Side-chain changes in an antibody against a Nif11 domain-containing protein

An arginine in a loop near the end of the target stood out at this site, with several antibody residues gathered around it. The target was a Nif11 domain-containing protein from Synechococcales, and the binder was an antibody Fv. Every structure and binding outcome here was predicted by computer, and none came from an assay.

Target sequence: MSSNAAALYAQISSNPEQTQALFRQALQDPSGAMESICGLGKQLGLPVTPEDVRTHLASLDDDDSNRWLVKARGGL

Starting antibody: VH: QVQLQQSGPRLVRPSQTLSLTCAISGDSISTTGVDWSWIRQSPSRGLEWLGRTSYSSKWSNDYAVSVKSRITVNPDTSRNQFTLQLNSVTPEDTALYYCARNLEEDMGDFSPALAYWGQGTLVTVSS VL: QSALTQPASVSGSPGQSITISCTGTSSGGARMGQVNWYQQHPDKAPKVLLYEVSKRPSGVSSRFSGSKSGNTASLTISGLQAEDQADYHCSSLTSTGFTVFGGGTKLTVL

This is the structural model for those sequences.
């Protein structure tokens, strides 16, 4: 589990407009949403790989992490 | 009232392809965010999710690992139906097959819970 | 084999409450916050009773309730009735978003 992935998750979760935009993208284009998430990590000084993101989401079972899984149909 | 009506042959010989159709009424197969799934049930394995097709800007498919090399689920928008193809069947594929659609929640959200089911088609794979 | 484990059978008498468990296995990775429950009478398709642990679709009796503690989700049926005799299945999602089912529980009403 990457500490960058946890910090990025917290950052995205704290911004409702950003979260909602990424959820909508994930519903329509999960691979594009993953690229956007990783790009945001780079911009924020929290570099992550797609595997880092998947591993972090897989470690959680809260309402928000489950919404990511459901919206993206597991395709992140 | 969403309804799912299944059709297809009930006997398939080993090594052939099992094909089933699920016709949809009361909804469009192209509704964004809806999952159209196939599930099977046998006494030895219980309920087993096989895969799904769904539309969001484009069609995407997800298949259970156990059948991924042999399964195809195809939407047919012109007939408002979707099909299951399972190649190279063996007697282990004998089961009651269901199609299903997930549950719509308020405000256009969807749950992965399977709220609508076809009537079931018992398929026997035998020489 | 299954990512979700259920007891094979449970029984109860009319008027009692019974609980059916659904426990995630260590190898399965099931998201216990996404457990759904289905009731299946003989020769019928499953019918969703609960989704997302405790949410009840419109038309489902309030005698059916759900909860989760740790790695175990539970379906409770209060005021047991003869028509509750059926098979009960739990399901959830893997971390890849695929649906997995428990092995099923046969409820007998004595």

Numbering ran sequentially along each chain, without an antibody numbering scheme. Antibody residues are marked heavy-chain or light-chain, and all others, like that arginine, Arg73, are the target's. Each round began from the parent sequence, meaning the best design so far.

Round 1. The changes were heavy-chain serine 56 to tryptophan, in CDR-H2, and light-chain glutamine 34 to histidine, in CDR-L1. The serine had touched Leu27 and hydrogen-bonded to its backbone, while the glutamine lay against Asn66. Predicted binding was reduced. The variant could not be placed reliably on the target, perhaps because tryptophan was too bulky so near the backbone.

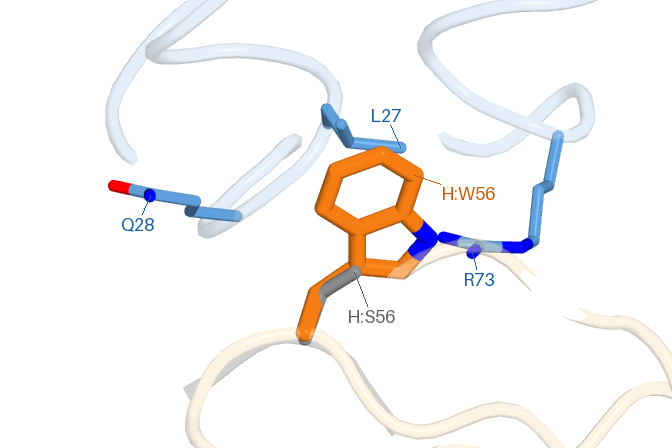
Heavy-chain serine 56 to tryptophan is overlaid on the parent pose near Leu27, Gln28 and Arg73, with the old side chain gray, the new one orange and target residues blue. Dashes in these pictures mark polar contacts in a single prediction; the text goes by what most predictions agree on, which may be fewer bonds.

Round 2. Heavy-chain aspartate 35 to isoleucine, in CDR-H1, came with heavy-chain phenylalanine 110 to proline, in CDR-H3. The aspartate had formed a salt bridge with Arg73, and the phenylalanine had grazed Val70. The pair was predicted to be deleterious. No dependable structure emerged, but isoleucine cannot pair with a charge, which was a plausible cost.

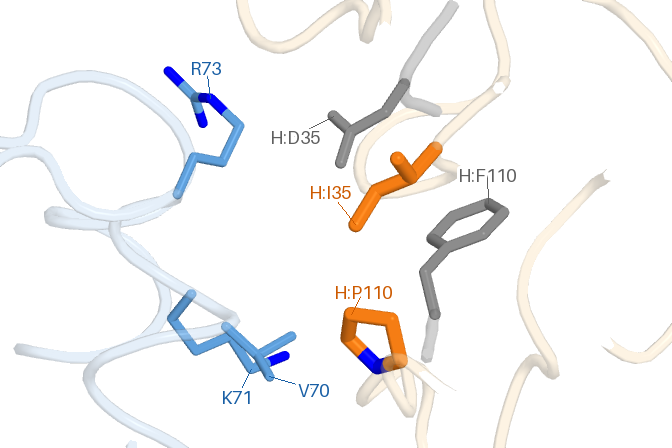
Heavy-chain aspartate 35 to isoleucine and phenylalanine 110 to proline appear with Val70, Lys71 and Arg73.

Round 3. Two charges were reversed: heavy-chain arginine 52 to aspartate and light-chain glutamate 52 to lysine. The arginine had rested on Arg73 and hydrogen-bonded to its backbone, and the glutamate had sat near Asp63. This was a poorer predicted binder, with no trustworthy pose. Both swaps looked complementary on paper, but the long arginine's fit may have mattered more than its charge.

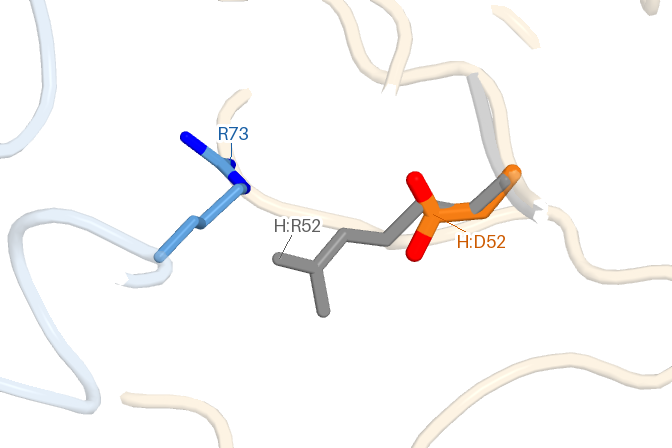
Heavy-chain arginine 52 to aspartate is overlaid on the parent pose beside Arg73.

Round 4. Next came heavy-chain lysine 58 to valine and light-chain leucine 93 to valine. The lysine had no lasting partner, whereas the leucine, in CDR-L3, lay against Leu69. The changes were predicted to be harmful. The complex was too uncertain to read, though the shorter valine may have fallen short of Leu69.

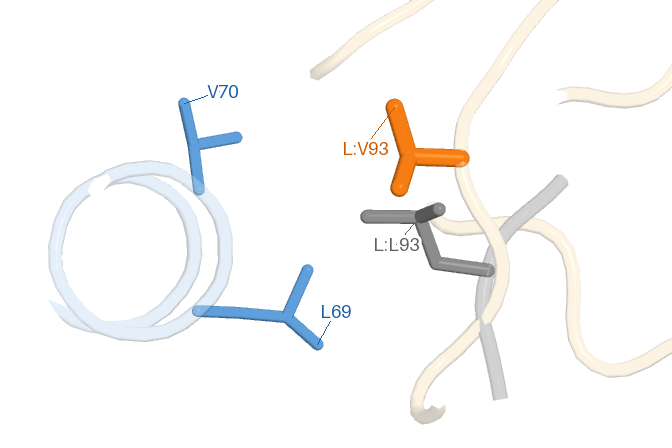
Light-chain leucine 93 to valine appears with Leu69 and Val70.

Round 5. Heavy-chain serine 54 to tyrosine was paired with light-chain serine 95 to leucine. The first serine had hydrogen-bonded to Arg73, and the second had brushed Ala58 and Leu69. Predicted binding was greatly improved, and this became the parent sequence. The tyrosine packed against Arg73, while the leucine made only glancing contacts. Elsewhere, heavy-chain Ser56 gained a hydrogen bond to the Gln28 backbone, and heavy-chain Gly33 lost its bond to Arg73. Aromatic rings suit arginine's flat, charged end, a likely explanation, although neither change was tested alone.

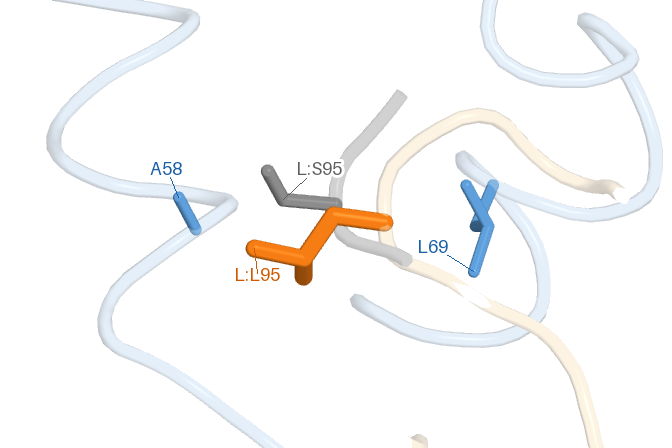
Light-chain serine 95 to leucine appears with Ala58 and Leu69.

Round 6. This round combined heavy-chain glycine 33 to methionine, heavy-chain serine 57 to tyrosine and light-chain arginine 31 to tryptophan. The glycine had skimmed Leu27 and Arg73, and the serine had bonded to the Gln28 backbone. The arginine had touched Leu69 and hydrogen-bonded to Ser65, Asn66 and the backbones of Leu57, Ala58 and Leu60. Predicted binding was sharply reduced. No reliable pose remained, and both added bulk and loss of the arginine's network could have contributed.

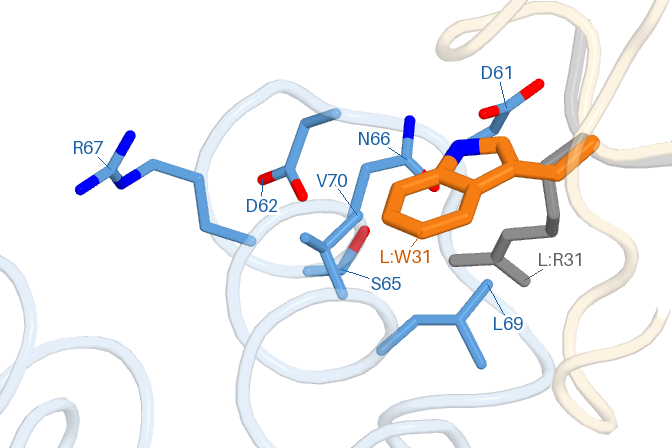
Light-chain arginine 31 to tryptophan is overlaid on the parent pose near Asp61, Ser65, Asn66 and Leu69.

Round 7. Light-chain methionine 32 to histidine and light-chain glycine 33 to asparagine altered neighbors whose backbones had hydrogen-bonded to Asp61. The result was a poorer predicted binder. Yet the histidine kept its backbone bond and added another to Asp61, and the asparagine bonded to Asp63, Asn66 and the Asp62 backbone. These contacts did not explain the result.

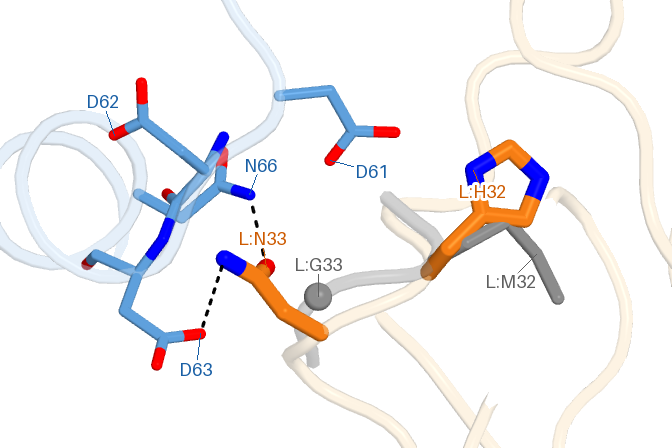
Light-chain methionine 32 to histidine and glycine 33 to asparagine appear with Asp61, Asp62, Asp63 and Asn66.

Round 8. Heavy-chain aspartate 35 to serine accompanied light-chain methionine 32 to proline. The old residues had supplied the Arg73 salt bridge and a backbone bond to Asp61, respectively. The pair was predicted to be strongly deleterious. The pose was unresolved, but serine lacks the charge and proline lacks a backbone amide hydrogen, so both interactions may have suffered.

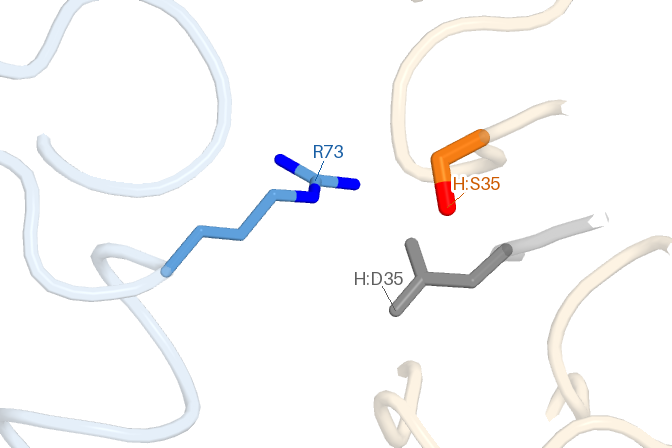
Heavy-chain aspartate 35 to serine appears beside Arg73.

Round 9. The changes were heavy-chain serine 57 to alanine, heavy-chain glycine 108 to aspartate and light-chain leucine 95 back to serine. The old serine had bonded to the Gln28 backbone, the glycine had no consistent contact, and the leucine had only grazed the target. Together they were predicted to be beneficial and were carried forward. The alanine bonded backbone to backbone with Gln28 and touched Asp29. The aspartate formed a salt bridge with Arg24, and its backbone bonded to Lys71, although heavy-chain Asp109 lost its own bridge to Lys71. The new charge pair probably helped, but its share was not isolated.

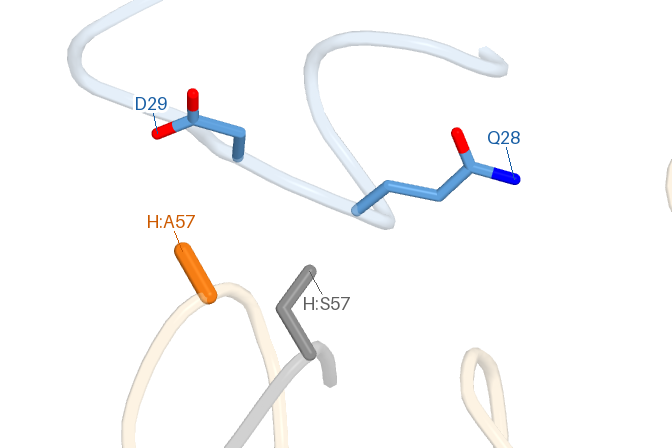
Heavy-chain serine 57 to alanine appears with Gln28 and Asp29.

Round 10. Heavy-chain glutamate 104 to aspartate joined heavy-chain aspartate 108 to tyrosine. The glutamate had no regular partner, while the old aspartate had engaged Arg24 and Lys71. Predicted binding was reduced. The new aspartate also found no partner, and the tyrosine lay against Gln20 and Arg24, hydrogen-bonding to the latter. A neutral hydrogen bond may have been a poor substitute for a salt bridge.

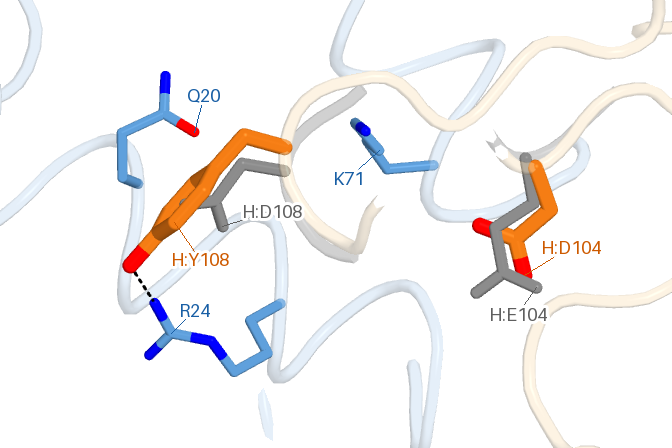
Heavy-chain glutamate 104 to aspartate and aspartate 108 to tyrosine appear with Gln20, Arg24 and Lys71.

Round 11. Heavy-chain methionine 107 to valine came with heavy-chain aspartate 108 to tyrosine, replacing partners of Leu27 and Arg24, respectively. The combination was predicted to be harmful. The valine lost touch with Leu27, and the tyrosine hydrogen-bonded to Arg24. Lost reach, lost charge or both could have been responsible.

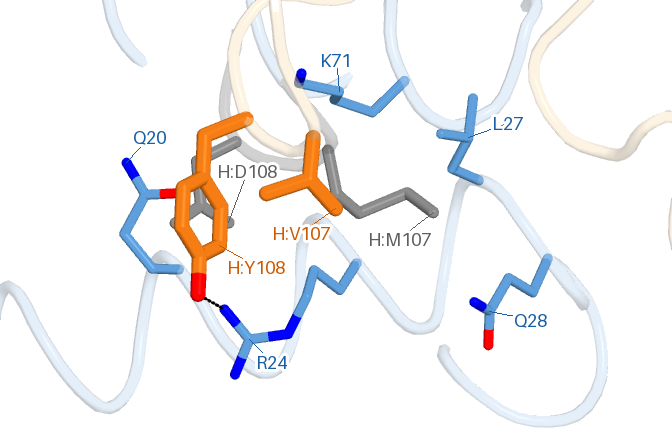
Heavy-chain methionine 107 to valine and aspartate 108 to tyrosine appear with Arg24, Leu27 and Lys71.

Round 12. Heavy-chain serine 56 to tyrosine was tried with heavy-chain aspartate 108 to arginine. The serine had hydrogen-bonded along the backbone of Leu27, Gln28 and Asp29, and the aspartate had paired with Arg24. This was a far poorer predicted binder. The tyrosine leaned on Leu27 and Gln28 without those bonds, heavy-chain Ala57 lost its backbone bond, and the arginine merely brushed Lys71. Disrupted hydrogen bonding and repulsion from Arg24 were both plausible causes.

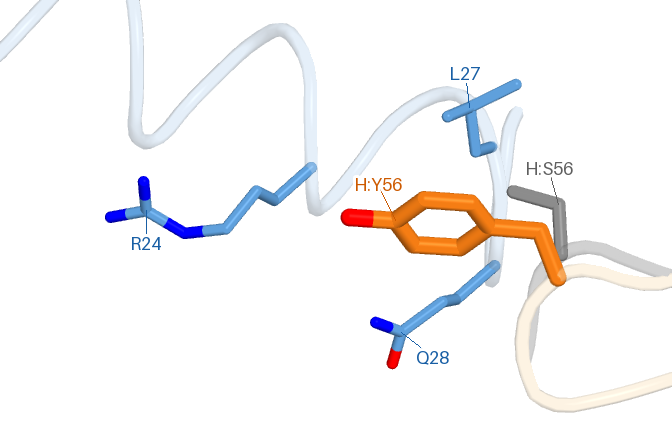
Heavy-chain serine 56 to tyrosine appears near Arg24, Leu27 and Gln28, with the parent overlaid on the variant's pose.

Round 13. Heavy-chain serine 56 to glycine accompanied light-chain arginine 31 to glutamine. The serine had held that same backbone stretch, and the arginine had by then bonded to Asn66 and touched Leu69. Predicted binding was reduced. The glycine scarcely reached Gln28, and the glutamine kept only the Leu69 contact, suggesting that the missing hydrogen bonds mattered.

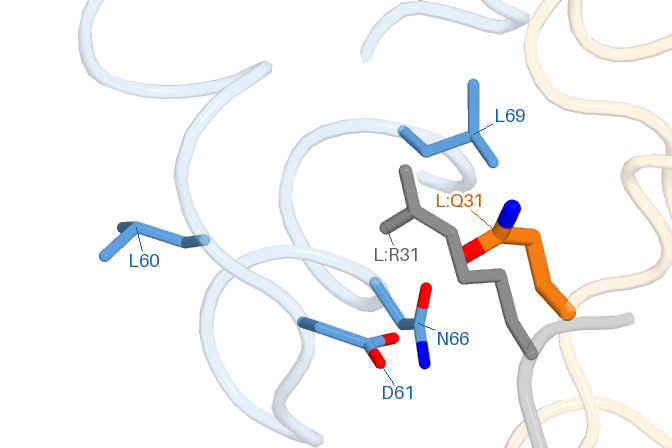
Light-chain arginine 31 to glutamine appears with Leu60, Asp61, Asn66 and Leu69.

Round 14. Heavy-chain arginine 52 to aspartate was combined with heavy-chain proline 112 to isoleucine. The arginine had lain against Arg73 despite their like charges, and the proline against Val70. The pair was predicted to be very harmful. With no credible pose, lost packing at either position remained only an inference.

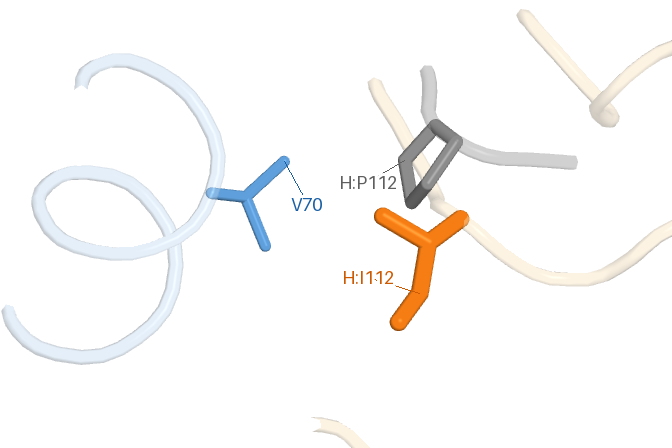
Heavy-chain proline 112 to isoleucine appears beside Val70.

Round 15. The changes were heavy-chain phenylalanine 110 to valine and light-chain phenylalanine 98 to leucine. The first ring had contacted Leu27, Val70 and Lys71, while the second had no persistent target contact. This better predicted binder became the parent sequence. The valine kept only Leu27, the leucine stayed out of contact, and the close approach of charges between heavy-chain Arg52 and Arg73 disappeared. Smaller side chains may have let the loops settle, but the contacts did not clearly explain the gain.

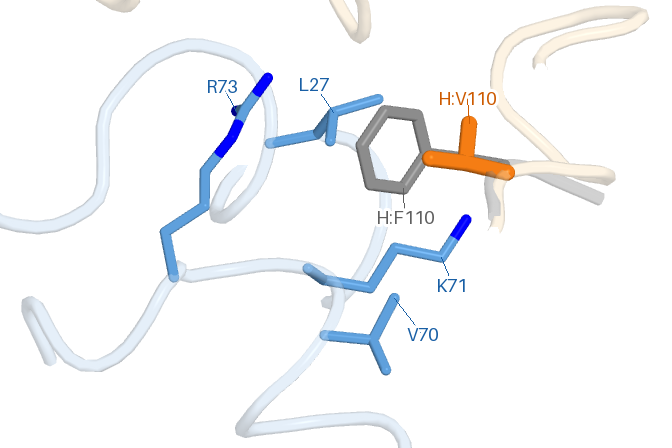
Heavy-chain phenylalanine 110 to valine appears with Leu27, Val70, Lys71 and Arg73.

Round 16. Heavy-chain tyrosine 54 to phenylalanine came with heavy-chain aspartate 108 to tyrosine. The old ring had rested on Arg73, and the aspartate had bonded to Gln20 and paired with Arg24. The changes were predicted to be deleterious. Phenylalanine preserved the Arg73 contact, but the new tyrosine only leaned on Arg24, and heavy-chain Met107 lost hold of Leu27, Gln28 and Lys71. That made CDR-H3 the likelier source of the loss.

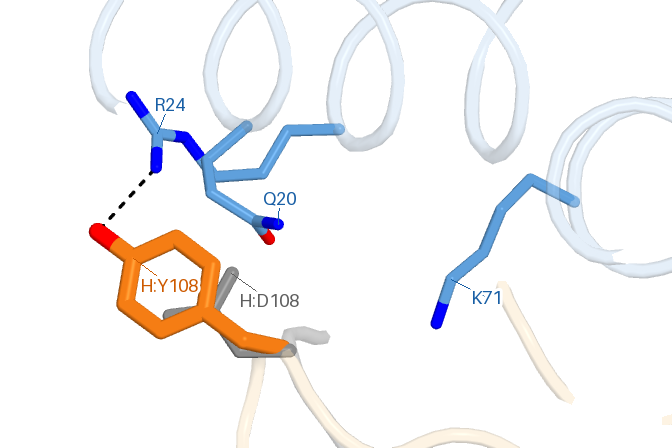
Heavy-chain aspartate 108 to tyrosine appears with Gln20, Arg24 and Lys71.

Round 17. Heavy-chain aspartate 108 to tyrosine was paired with light-chain glycine 33 to glutamine. The aspartate had engaged Gln20 and Arg24, and the glycine had grazed Asn66. Predicted binding was greatly reduced. The tyrosine touched Arg24 and bonded through its backbone to Lys71, while the glutamine only skimmed Asp61, Asp63 and Asn66. Losing the salt bridge, along with heavy-chain Met107's packing against Leu27 and Gln28, probably contributed.

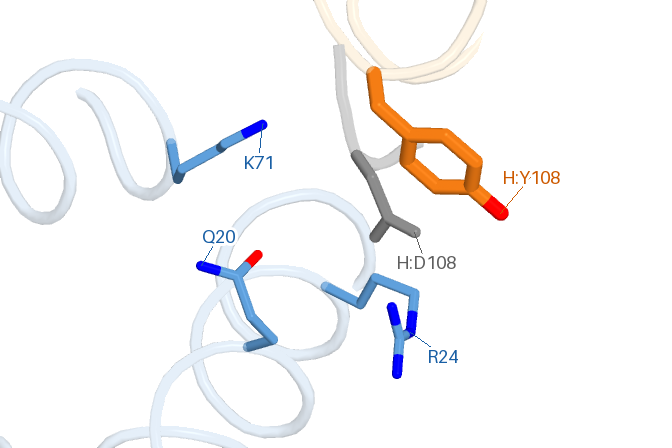
Heavy-chain aspartate 108 to tyrosine is shown beside Gln20, Arg24 and Lys71.

The best design overall came from round 15: VH: QVQLQQSGPRLVRPSQTLSLTCAISGDSISTTGVDWSWIRQSPSRGLEWLGRTYYSAKWSNDYAVSVKSRITVNPDTSRNQFTLQLNSVTPEDTALYYCARNLEEDMDDVSPALAYWGQGTLVTVSS VL: QSALTQPASVSGSPGQSITISCTGTSSGGARMGQVNWYQQHPDKAPKVLLYEVSKRPSGVSSRFSGSKSGNTASLTISGLQAEDQADYHCSSLTSTGLTVFGGGTKLTVL

It was a far better predicted binder than the start, with a confidently modelled interface. It differed by heavy-chain Tyr54, Ala57, Asp108 and Val110, and light-chain Leu98.

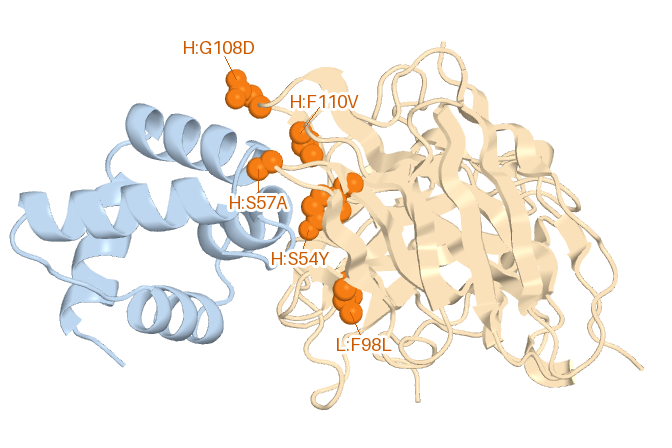
The whole final complex shows the target in pale blue and the antibody in pale orange, with side chains that differ from the start as orange spheres.

So what did this target want? Around Arg73, the predictions favored an acid at heavy-chain 35, an aromatic ring at heavy-chain 54 and a long arginine at heavy-chain 52. Along Leu27 to Asp29, they favored small residues that could hydrogen-bond to the backbone, heavy-chain Ser56 and Ala57. In CDR-H3, they favored heavy-chain Asp108 facing Arg24, with nonpolar heavy-chain Met107 and Val110 on Leu27 and heavy-chain Pro112 on Val70. Light-chain Arg31 and Gln34 offered polar side chains to Asn66, and light-chain Leu93 covered Leu69.

Since changes always came in groups, these preferences remained inferences. The predictions disfavored variants that removed the acids facing Arg73 and Arg24, put bulk at heavy-chain 56 or light-chain 33, replaced light-chain Arg31, or reversed the charge at heavy-chain 52. Extra contacts alone did not ensure better predicted binding.